The target was very short patch repair endonuclease from Coriobacteriia.

Target sequence: MEVQAKNKSMQGNKRRDTKPELILRKMLRDAGYPGYRLQWKVPGRPDIAYPGRKIAVFINGCFWHRCPKCNLPIPKSNQEFWKAKFRRNVERDRKNTNELEALGWKVFVIWECELRQPEASGSIEYLFLKLGEEKDENP

Starting antibody Fv, numbered sequentially along each chain: VH: EVQLQESGPSLVKPSQTLSLTCSVTGDSVSKGFWSWIRKFPGNKLEYMGYILLTGSTSYHPSLKSRISITRDTSKNQYYLQLNSVTTEDTATYYCARFAFAYWGQGTSVTVSS VL: DIVLTQSPATLSVTPGDSVSLSCRASQSVENFLHWYQQKSHESPRLLIKYASELNSGIPSRFSGSGSGTDFTLSINSVETEDFGMYFCQQNWWSPYTFGGGTKLEIK

A model of the two together, with the target as the first chain:
């Protein structure tokens, strides 16, 4: 456990919030799944990909992609702009998922809030279940 | 194949600590999510908590002050410790692997004077 | 906490009937909803995972549907071995919770 910095002298000297991608990558490596690729050229360019297994993982920001767990409010000023922007983001996410699934990929969405509390997340559990199933398919 | 087996006492006195062991074969407790679930008289199921592949735990909020789930990867076992039990903790206790396809046989625990 | 409400509490049927069991979540759980059967003196048995995926070894007369908050377990042509308790369970967000169950009994 690391202490969050409280003074201005060095934000980098305090325990900092680890970027969500790094949290998930460490979990994957520690669990024995280090062979992922980054920025693989498939619809949506997932944050993490296992191309041979056709597994795509998106790490979505809760505000921009409208996390159903956080249910963050829309900013009160300029609501027309925000509603339109969020709608486009959600529609693009859905389109990318559909395209990937049509190509035979398994698509996983992991929210930033889940990576701050990975022990609470069913989505993270599901990802690791599916990663482990390939080892179990060959009994 | 994956098999889970609970072991521990069937009778515990109020205020004592309930300690149960889940022995696992056919899969490693260092991978996946490993759970404790209990079934009360009257068929109510409660998901007590689990231990993740990272060693982190998640507990039901009502139990958080008295529950501990740990593991020993060298023995391929994981454990439940429930402190300060009362008669309301009388239940059948199950260990289970995530995907919930693999459950132990269940062990009946009575909390009684 | 996400509350799962199952209905009906009891369902009395004759073997050969087709039935549907309902599970409603107090908030969206997407497809993180699973169905179990538990017969007397047995451990729970996973039937359906992630709303609609039939678990390995489960007869095809079982099926699941729904997403978000409304979920259904269907049994096409109930057999005598199907009588018992049925539970839904969510693992969308901790604490994970079970429904109160539906008892499927012989008429």
């Amino acid at each position: 456990m690391e202490v969050q910095a409280k003074n201005k002298s060095m934000q980098g000297n305090k325990r900092r919030d680890t970027k969500p991608e790094l949290i998930l990558r460490k979990m994957l490596r520690d669990a024995g799944y280090p062979g992922y690729r980054l920025q693989w050229k498939v619809p949506g360019r997932p944050d993490i990909a296992y191309p041979g297994r056709k597994i795509a993982v998106f790490i979505n920001g809760c505000f921009w992609h409208r996390c159903p767990k956080c249910n963050l409010p829309i900013p009160k000023s300029n609501q027309e702009f925000w509603k339109a922007k969020f709608r486009r983001n959600v529609e693009r996410d859905r389109k990318n998922t559909n395209e990937l699934e049509a190509l035979g990929w398994k698509v996983f969405v992991i929210w930033e809030c889940e990576l701050r509390q990975p022990e609470a997340s069913g989505s993270i559990e599901y990802l690791f279940l599916k990663l482990g199933e390939e080892k179990d398919e060959n009994p | 194949e994956v098999q889970l087996q609970e072991s521990g006492p069937s009778l515990v006195k109020p205020s004592q600590t309930l300690s149960l062991t889940c022995s696992v074969t056919g899969d490693s407790v260092s991978k996946g999510f490993w759970s404790w679930i209990r079934k009360f008289p009257g068929n109510k199921l409660e998901y007590m908590g689990y231990i993740l592949l990272t060693g982190s735990t998640s507990y039901h909020p009502s139990l958080k002050s008295r529950i501990s789930i740990t593991r020993d990867t060298s023995k391929n076992q994981y454990y439940l410790q429930l402190n300060s039990v009362t008669t309301e903790d009388t239940a059948t206790y199950y260990c289970a692997r995530f995907a919930f396809a693999y459950w132990g046989q269940g062990t009946s625990v009575t909390v009684s004077s | 906490d996400i509350v799962l409400t199952q209905s009906p509490a009891t369902l009395s049927v004759t073997p050969g009937d087709s039935v549907s069991l309902s599970c409603r979540a107090s908030q969206s759980v997407e497809n993180f909803l699973h169905w179990y059967q538990q017969k007397s003196h047995e451990s729970p048995r996973l039937l359906i995972k992630y709303a609609s995926e039939l678990n390995s070894g489960i007869p095809s007369r079982f099926s699941g549907s729904g997403s978000g908050t409304d979920f259904t377990l269907s049994i096409n042509s109930v057999e005598t071995e199907d009588f018992g308790m049925y539970f839904c369970q969510q693992n969308w967000w901790s604490p994970y919770t079970f429904g109160g169950g539906t008892k499927l009994e012989i008429k």

All structures and binding effects were predicted from computer models rather than measured.

The mutant containing VH Phe98Met + VL Tyr50Asp was predicted to bind far more loosely than the starting design. VH Phe98 in CDR-H3 had rested against target Glu125, and VL Tyr50 in CDR-L2 against target Tyr126. Losing an aromatic pairing may have hurt, but no reliable complex emerged to show it.

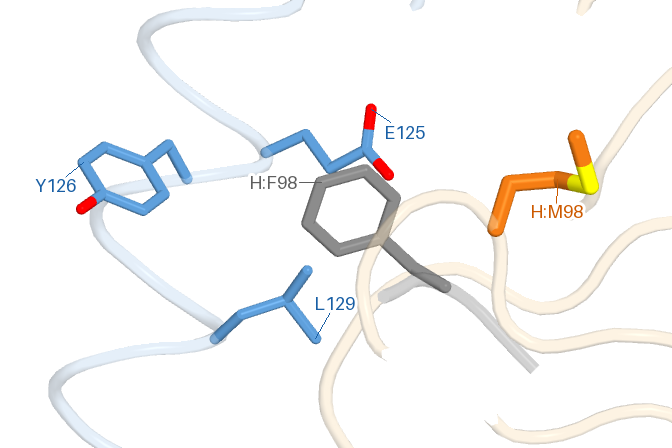
VH Phe98Met near target Glu125, Tyr126 and Leu129, with old side chains gray, new ones orange and target residues blue. Here and below, any dashes link polar atoms that lie close in one sampled model; some don't hold up in repeat predictions, and the text doesn't count them.

VH Lys31Phe + VL Phe32Ile presumably made a far inferior binder. Both changed CDR1 loops: VH Lys31 had sat near the like charge of target Lys135, while VL Phe32 had covered target Gly122, Ser123 and Tyr126. The mutant could not be placed with confidence, leaving the cause unclear.

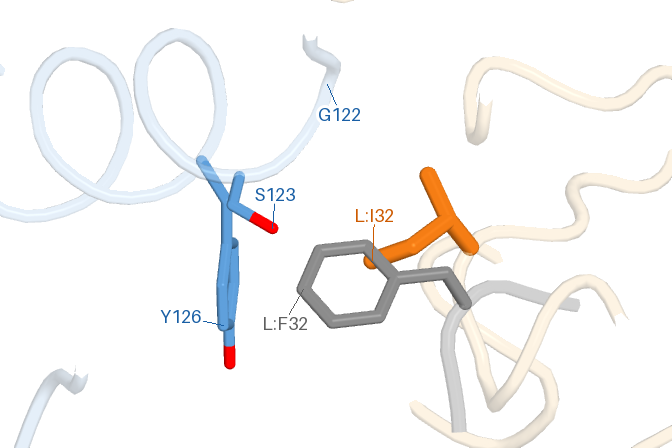
VL Phe32Ile beside target Gly122, Ser123 and Tyr126.

For VH Phe98Met + VL Phe32Leu, predicted affinity stayed about level. VH Met98 still met target Glu125, while VL Leu32 reached only target Gly122. A new hydrogen bond from VL Glu53 to target Tyr126 may have compensated. Methionine alone therefore seemed unlikely to explain the first mutant's result.

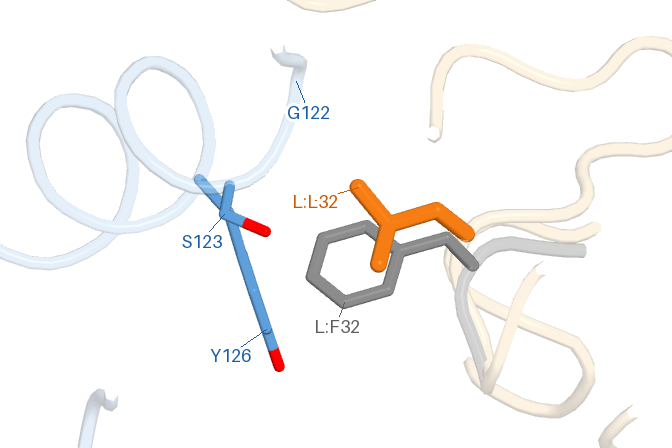
VL Phe32Leu beside target Gly122, Ser123 and Tyr126.

With VH Ser56Ala + VH Phe98Ser, modelled binding strengthened, and this mutant became the current lead. VH position 56, in CDR-H2, made no steady contact before or after. VH Ser98 still touched target Glu125, and a small hydroxyl plausibly suited that carboxylate better than a hydrophobic ring, although neither substitution was tested alone.

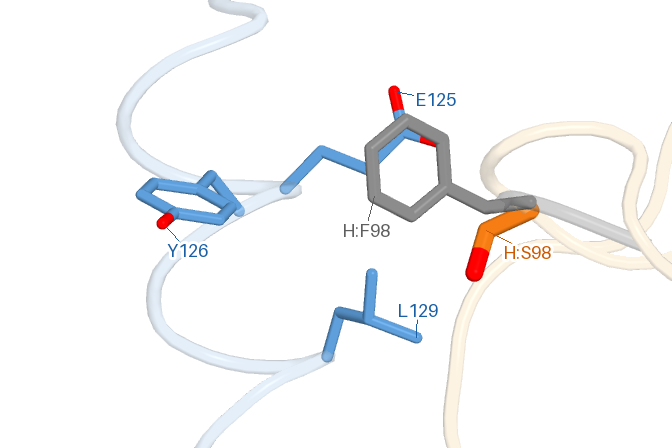
VH Phe98Ser near target Glu125, Tyr126 and Leu129.

Relative to the current lead, VH Leu52Ile + VH Leu53Ile + VL Trp92Tyr strengthened the predicted association, and all were carried forward. In CDR-H2, Ile52 added target Pro118 to its contact with Glu119, while Ile53 stayed on the nonpolar target pair Ala31 and Phe128. In CDR-L3, Tyr92 kept the backbone hydrogen bond to target Gly122 and leaned on target Lys69. VH Ala56 also reached target Glu119, and VL Asn91 bonded to target Glu125, suggesting a generally closer fit.

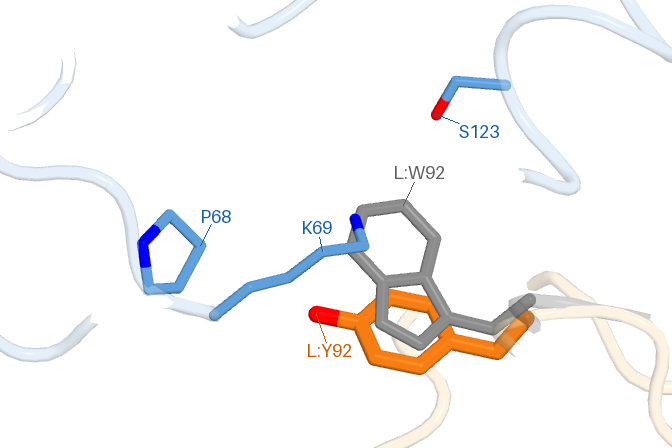
VL Trp92Tyr near target Pro68, Lys69 and Ser123.

In the VL Phe32Ile + VL Ser94Tyr mutant, the computed hold on the target was far weaker. VL Tyr94 preserved serine's contacts with target Ala120, but VL Ile32 left target Gly122 and only grazed Ser123. Hydrogen bonds from VL Tyr92 to target Gly122 and VL Tyr96 to target Glu125 disappeared. Isoleucine, branched close to its backbone, perhaps fitted this helix surface worse than phenylalanine or leucine.

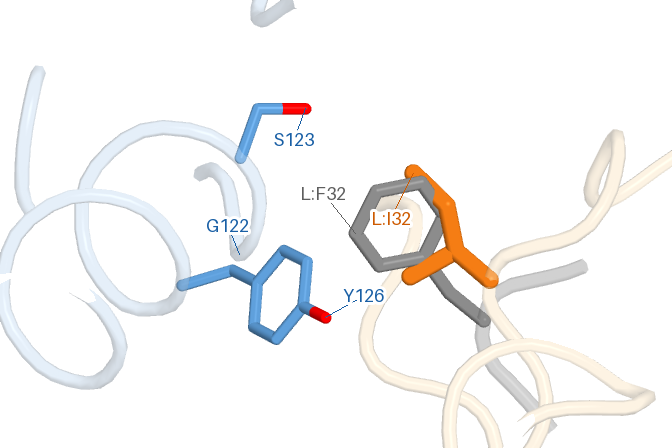
VL Phe32Ile against target Gly122, Ser123 and Tyr126.

The sequence containing VH Ile52Ser + VH Ser98Phe was predicted to bind more loosely. VH Ser52 gave up the packing on target Pro118 and Glu119. In the current lead, VH Ser98 hydrogen-bonded to target Glu125; phenylalanine could not, and reaching target Leu129 apparently did not repay these losses.

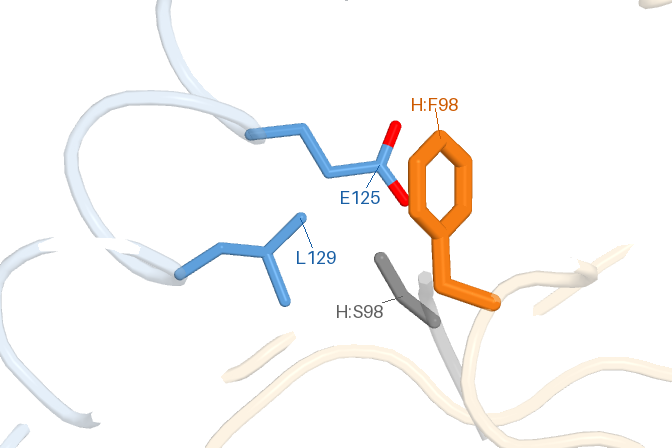
VH Ser98Phe beside target Glu125 and Leu129.

VH Gly55Pro + VH Ala56Gly + VH Ser98Asp presumably left the binder inferior to the current lead. VH position 55 stayed clear of the target, and Gly56 lost alanine's contact with target Glu119. VH Asp98 replaced a hydrogen-bond donor with a negative charge beside target Glu125, a likely source of repulsion.

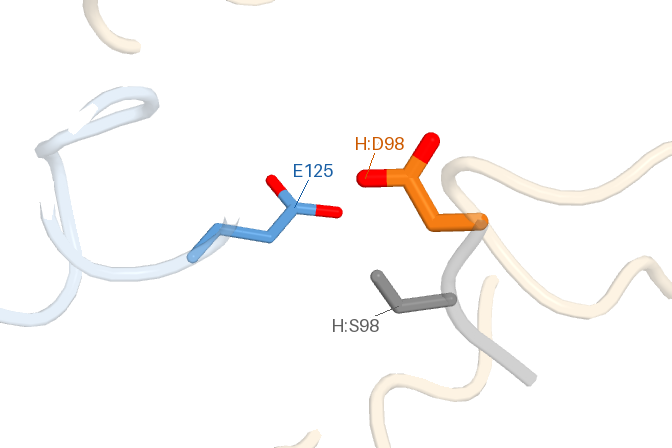
VH Ser98Asp beside target Glu125.

For VH Tyr50Phe + VL Tyr96Gly, predicted affinity fell. Both removed a hydroxyl. VH Phe50, in CDR-H2, still lay against target Glu119 but could not bond to its backbone, and VL Gly96, in CDR-L3, lost the bond to target Glu125. The binder shifted, and VL Trp93 left target Glu114 and Ala120, suggesting that one or both tyrosines had helped position it.

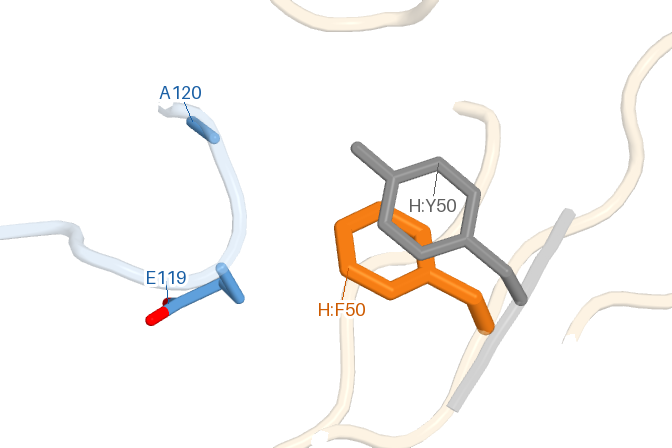
VH Tyr50Phe near target Glu119 and Ala120.

With VH Gly55Trp + VL Trp93His + VL Tyr96Trp, modelled binding weakened greatly. VH Gly55 had made no steady contact, VL Trp93 had spanned target Lys69, Glu114, Ala120 and Ser121, and VL Tyr96 had bonded to target Glu125. The new tryptophans may have been too bulky, but no dependable complex was available to check.

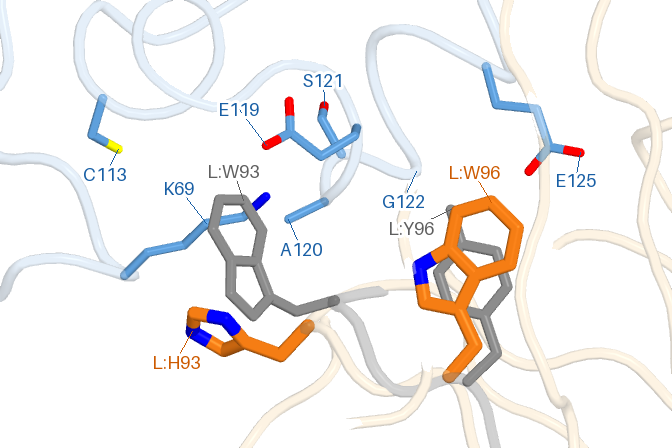
VL Trp93His + VL Tyr96Trp among target Lys69, Glu119, Ala120, Ser121, Gly122 and Glu125.

VH Tyr50Asp + VL Lys49Arg left the predicted association essentially unaltered, and the current lead stayed. VH Asp50 lost tyrosine's contacts with target Glu119 and brought a like charge near target Glu125. In the framework, VL Arg49 kept the salt bridge to target Glu133 and added packing on Leu129, though it approached the positive Lys130. Gains and losses may have cancelled; the tyrosine's hydrogen bond was apparently not indispensable.

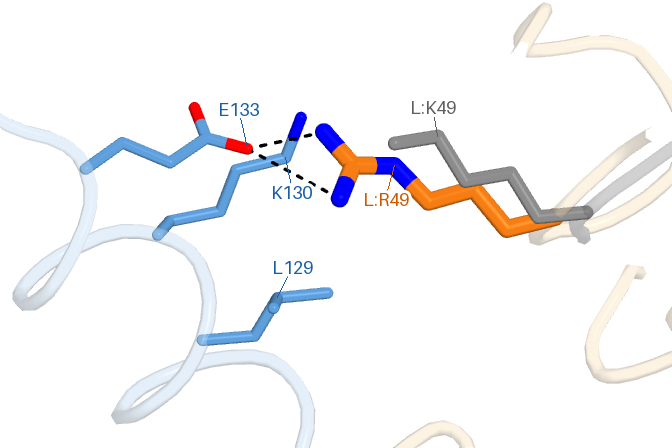
VL Lys49Arg near target Leu129, Lys130 and Glu133.

In the VH Ile53Gly + VH Ser98Asp mutant, the expected hold was far weaker. Glycine vacated the patch at target Ala31 and Phe128, and neighbouring VH Thr54 left target Met27. Aspartate again faced target Glu125, which also lost its bond from VL Tyr96. Lost hydrophobic packing probably compounded charge repulsion.

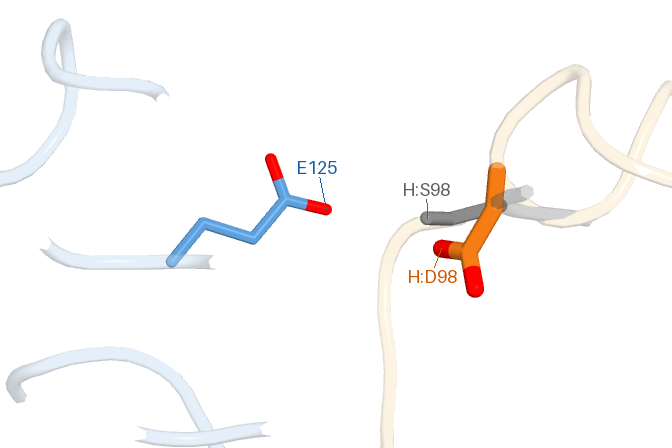
VH Ser98Asp beside target Glu125, with the old binder laid onto the new pose.

The sequence containing VH Lys31Val + VH Ser98Asn was predicted to bind about as tightly as the current lead and was not kept. VH Val31 removed the like-charge pairing with target Lys135 and touched target Ala31. VH Asn98 preserved the hydrogen bond to target Glu125, although VL Asn91 lost its own. A neutral donor thus seemed acceptable where the similarly sized aspartate had fared poorly.

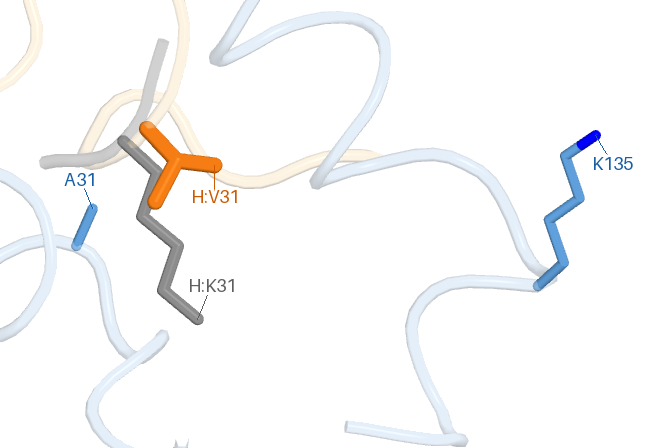
VH Lys31Val near target Ala31 and Lys135.

VH Thr54Lys + VH Ser98Phe presumably made an inferior binder. VH Lys54 exchanged packing on target Met27 for a salt bridge to target Asp30, while VH Phe98 lost the hydrogen bond to target Glu125 and scarcely reached it. An exposed salt bridge may have been too little compensation.

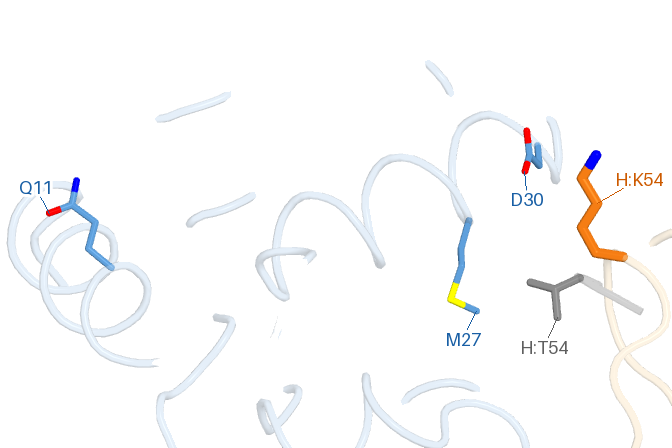
VH Thr54Lys near target Gln11, Met27 and Asp30.

For VH Tyr50Phe + VH Thr57Asp, computed affinity fell. VH Phe50 lost the backbone bond to target Glu119 and most of its packing there, and VH Ala56 also lost contact. VH Asp57, like threonine, only brushed that glutamate. CDR-H2 seemed to have loosened around it, though either substitution could have been responsible.

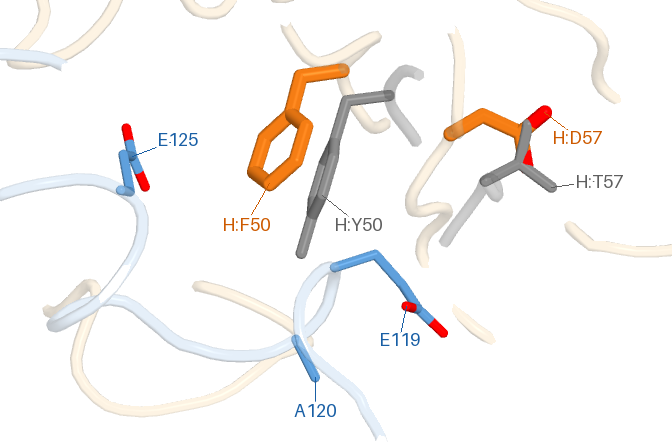
VH Tyr50Phe + VH Thr57Asp near target Glu119, Ala120 and Glu125.

With VH Ala56Pro + VL Phe32Gln, predicted binding weakened sharply. VH Pro56 left target Glu119 and just skimmed Pro118. VL Gln32 traded packing on target Gly122 and Ser123 for a hydrogen bond to Ser123. The binder moved, and VH Ile52 also left target Glu119. Proline may have distorted its loop, or glutamine may have been a poor substitute for a hydrophobic cover.

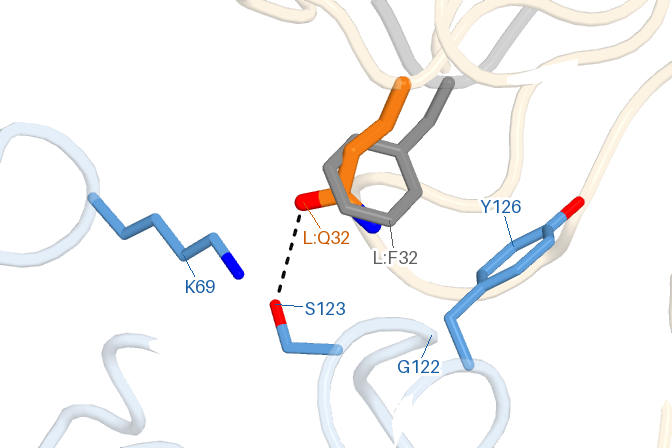
VL Phe32Gln near target Lys69, Gly122, Ser123 and Tyr126.

VL Val29Ile + VL Trp93Leu strengthened the predicted association, and this mutant became the current lead. VL position 29, in CDR-L1, made no steady contact either way. VL Leu93 retained only target Lys69 from tryptophan's broad footprint. VL Tyr96 switched from target Glu125 to the Ser121 backbone, and VH Ile53 reached target Asp30, while VL Asn91 and Tyr92 lost hydrogen bonds. The smaller leucine perhaps let CDR-L3 settle differently, but the contacts did not clearly explain the gain.

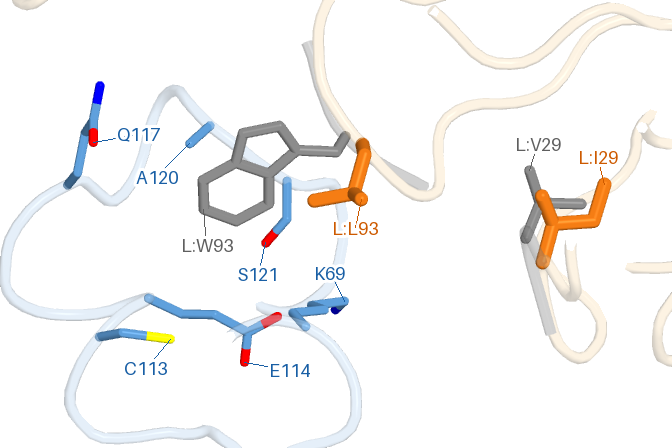
VL Trp93Leu + VL Val29Ile, shown with target Lys69, Glu114, Gln117, Ala120 and Ser121.

That mutant was the best overall, with a confidently modelled interface and far stronger predicted binding than the start. It carried VH Leu52Ile + Leu53Ile + Ser56Ala + Phe98Ser and VL Val29Ile + Trp92Tyr + Trp93Leu.

Final sequence: VH: EVQLQESGPSLVKPSQTLSLTCSVTGDSVSKGFWSWIRKFPGNKLEYMGYIIITGATSYHPSLKSRISITRDTSKNQYYLQLNSVTTEDTATYYCARSAFAYWGQGTSVTVSS VL: DIVLTQSPATLSVTPGDSVSLSCRASQSIENFLHWYQQKSHESPRLLIKYASELNSGIPSRFSGSGSGTDFTLSINSVETEDFGMYFCQQNYLSPYTFGGGTKLEIK

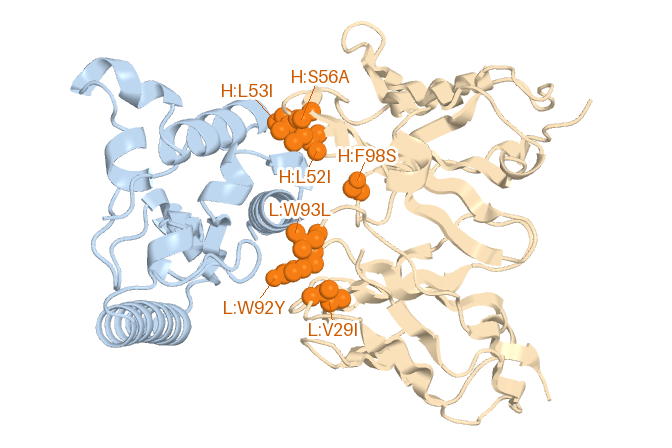
The final complex, with the target pale blue, the binder pale orange and side chains differing from the start as orange spheres.

The predictions favored a binder covering the largely helical target stretch from Pro118 to Glu133, flanked by Ala31 and Lys69, though substitutions were always judged in combination. On VH, they favored isoleucine at 52 and 53 against target Pro118, Glu119, Ala31 and Phe128, with Tyr50 and Ala56 beside target Glu119. Opposite target Glu125, they favored a small neutral donor at VH 98, serine or possibly asparagine.

On VL, they favored phenylalanine or possibly leucine at 32 over target Gly122, Tyr50 against target Tyr126, and a positive residue at 49 for target Glu133. In CDR-L3, they favored Tyr92 and Leu93 on target Lys69, with Asn91, Ser94 and Tyr96 bonding to the target backbone from Ala120 to Gly122. The choices to avoid, judging by the weaker predicted binders, were aspartate or phenylalanine at VH 98, phenylalanine at VH 50, stripping the hydrophobic side chain from VH 52 or 53, isoleucine or glutamine at VL 32, and glycine or tryptophan at VL 96.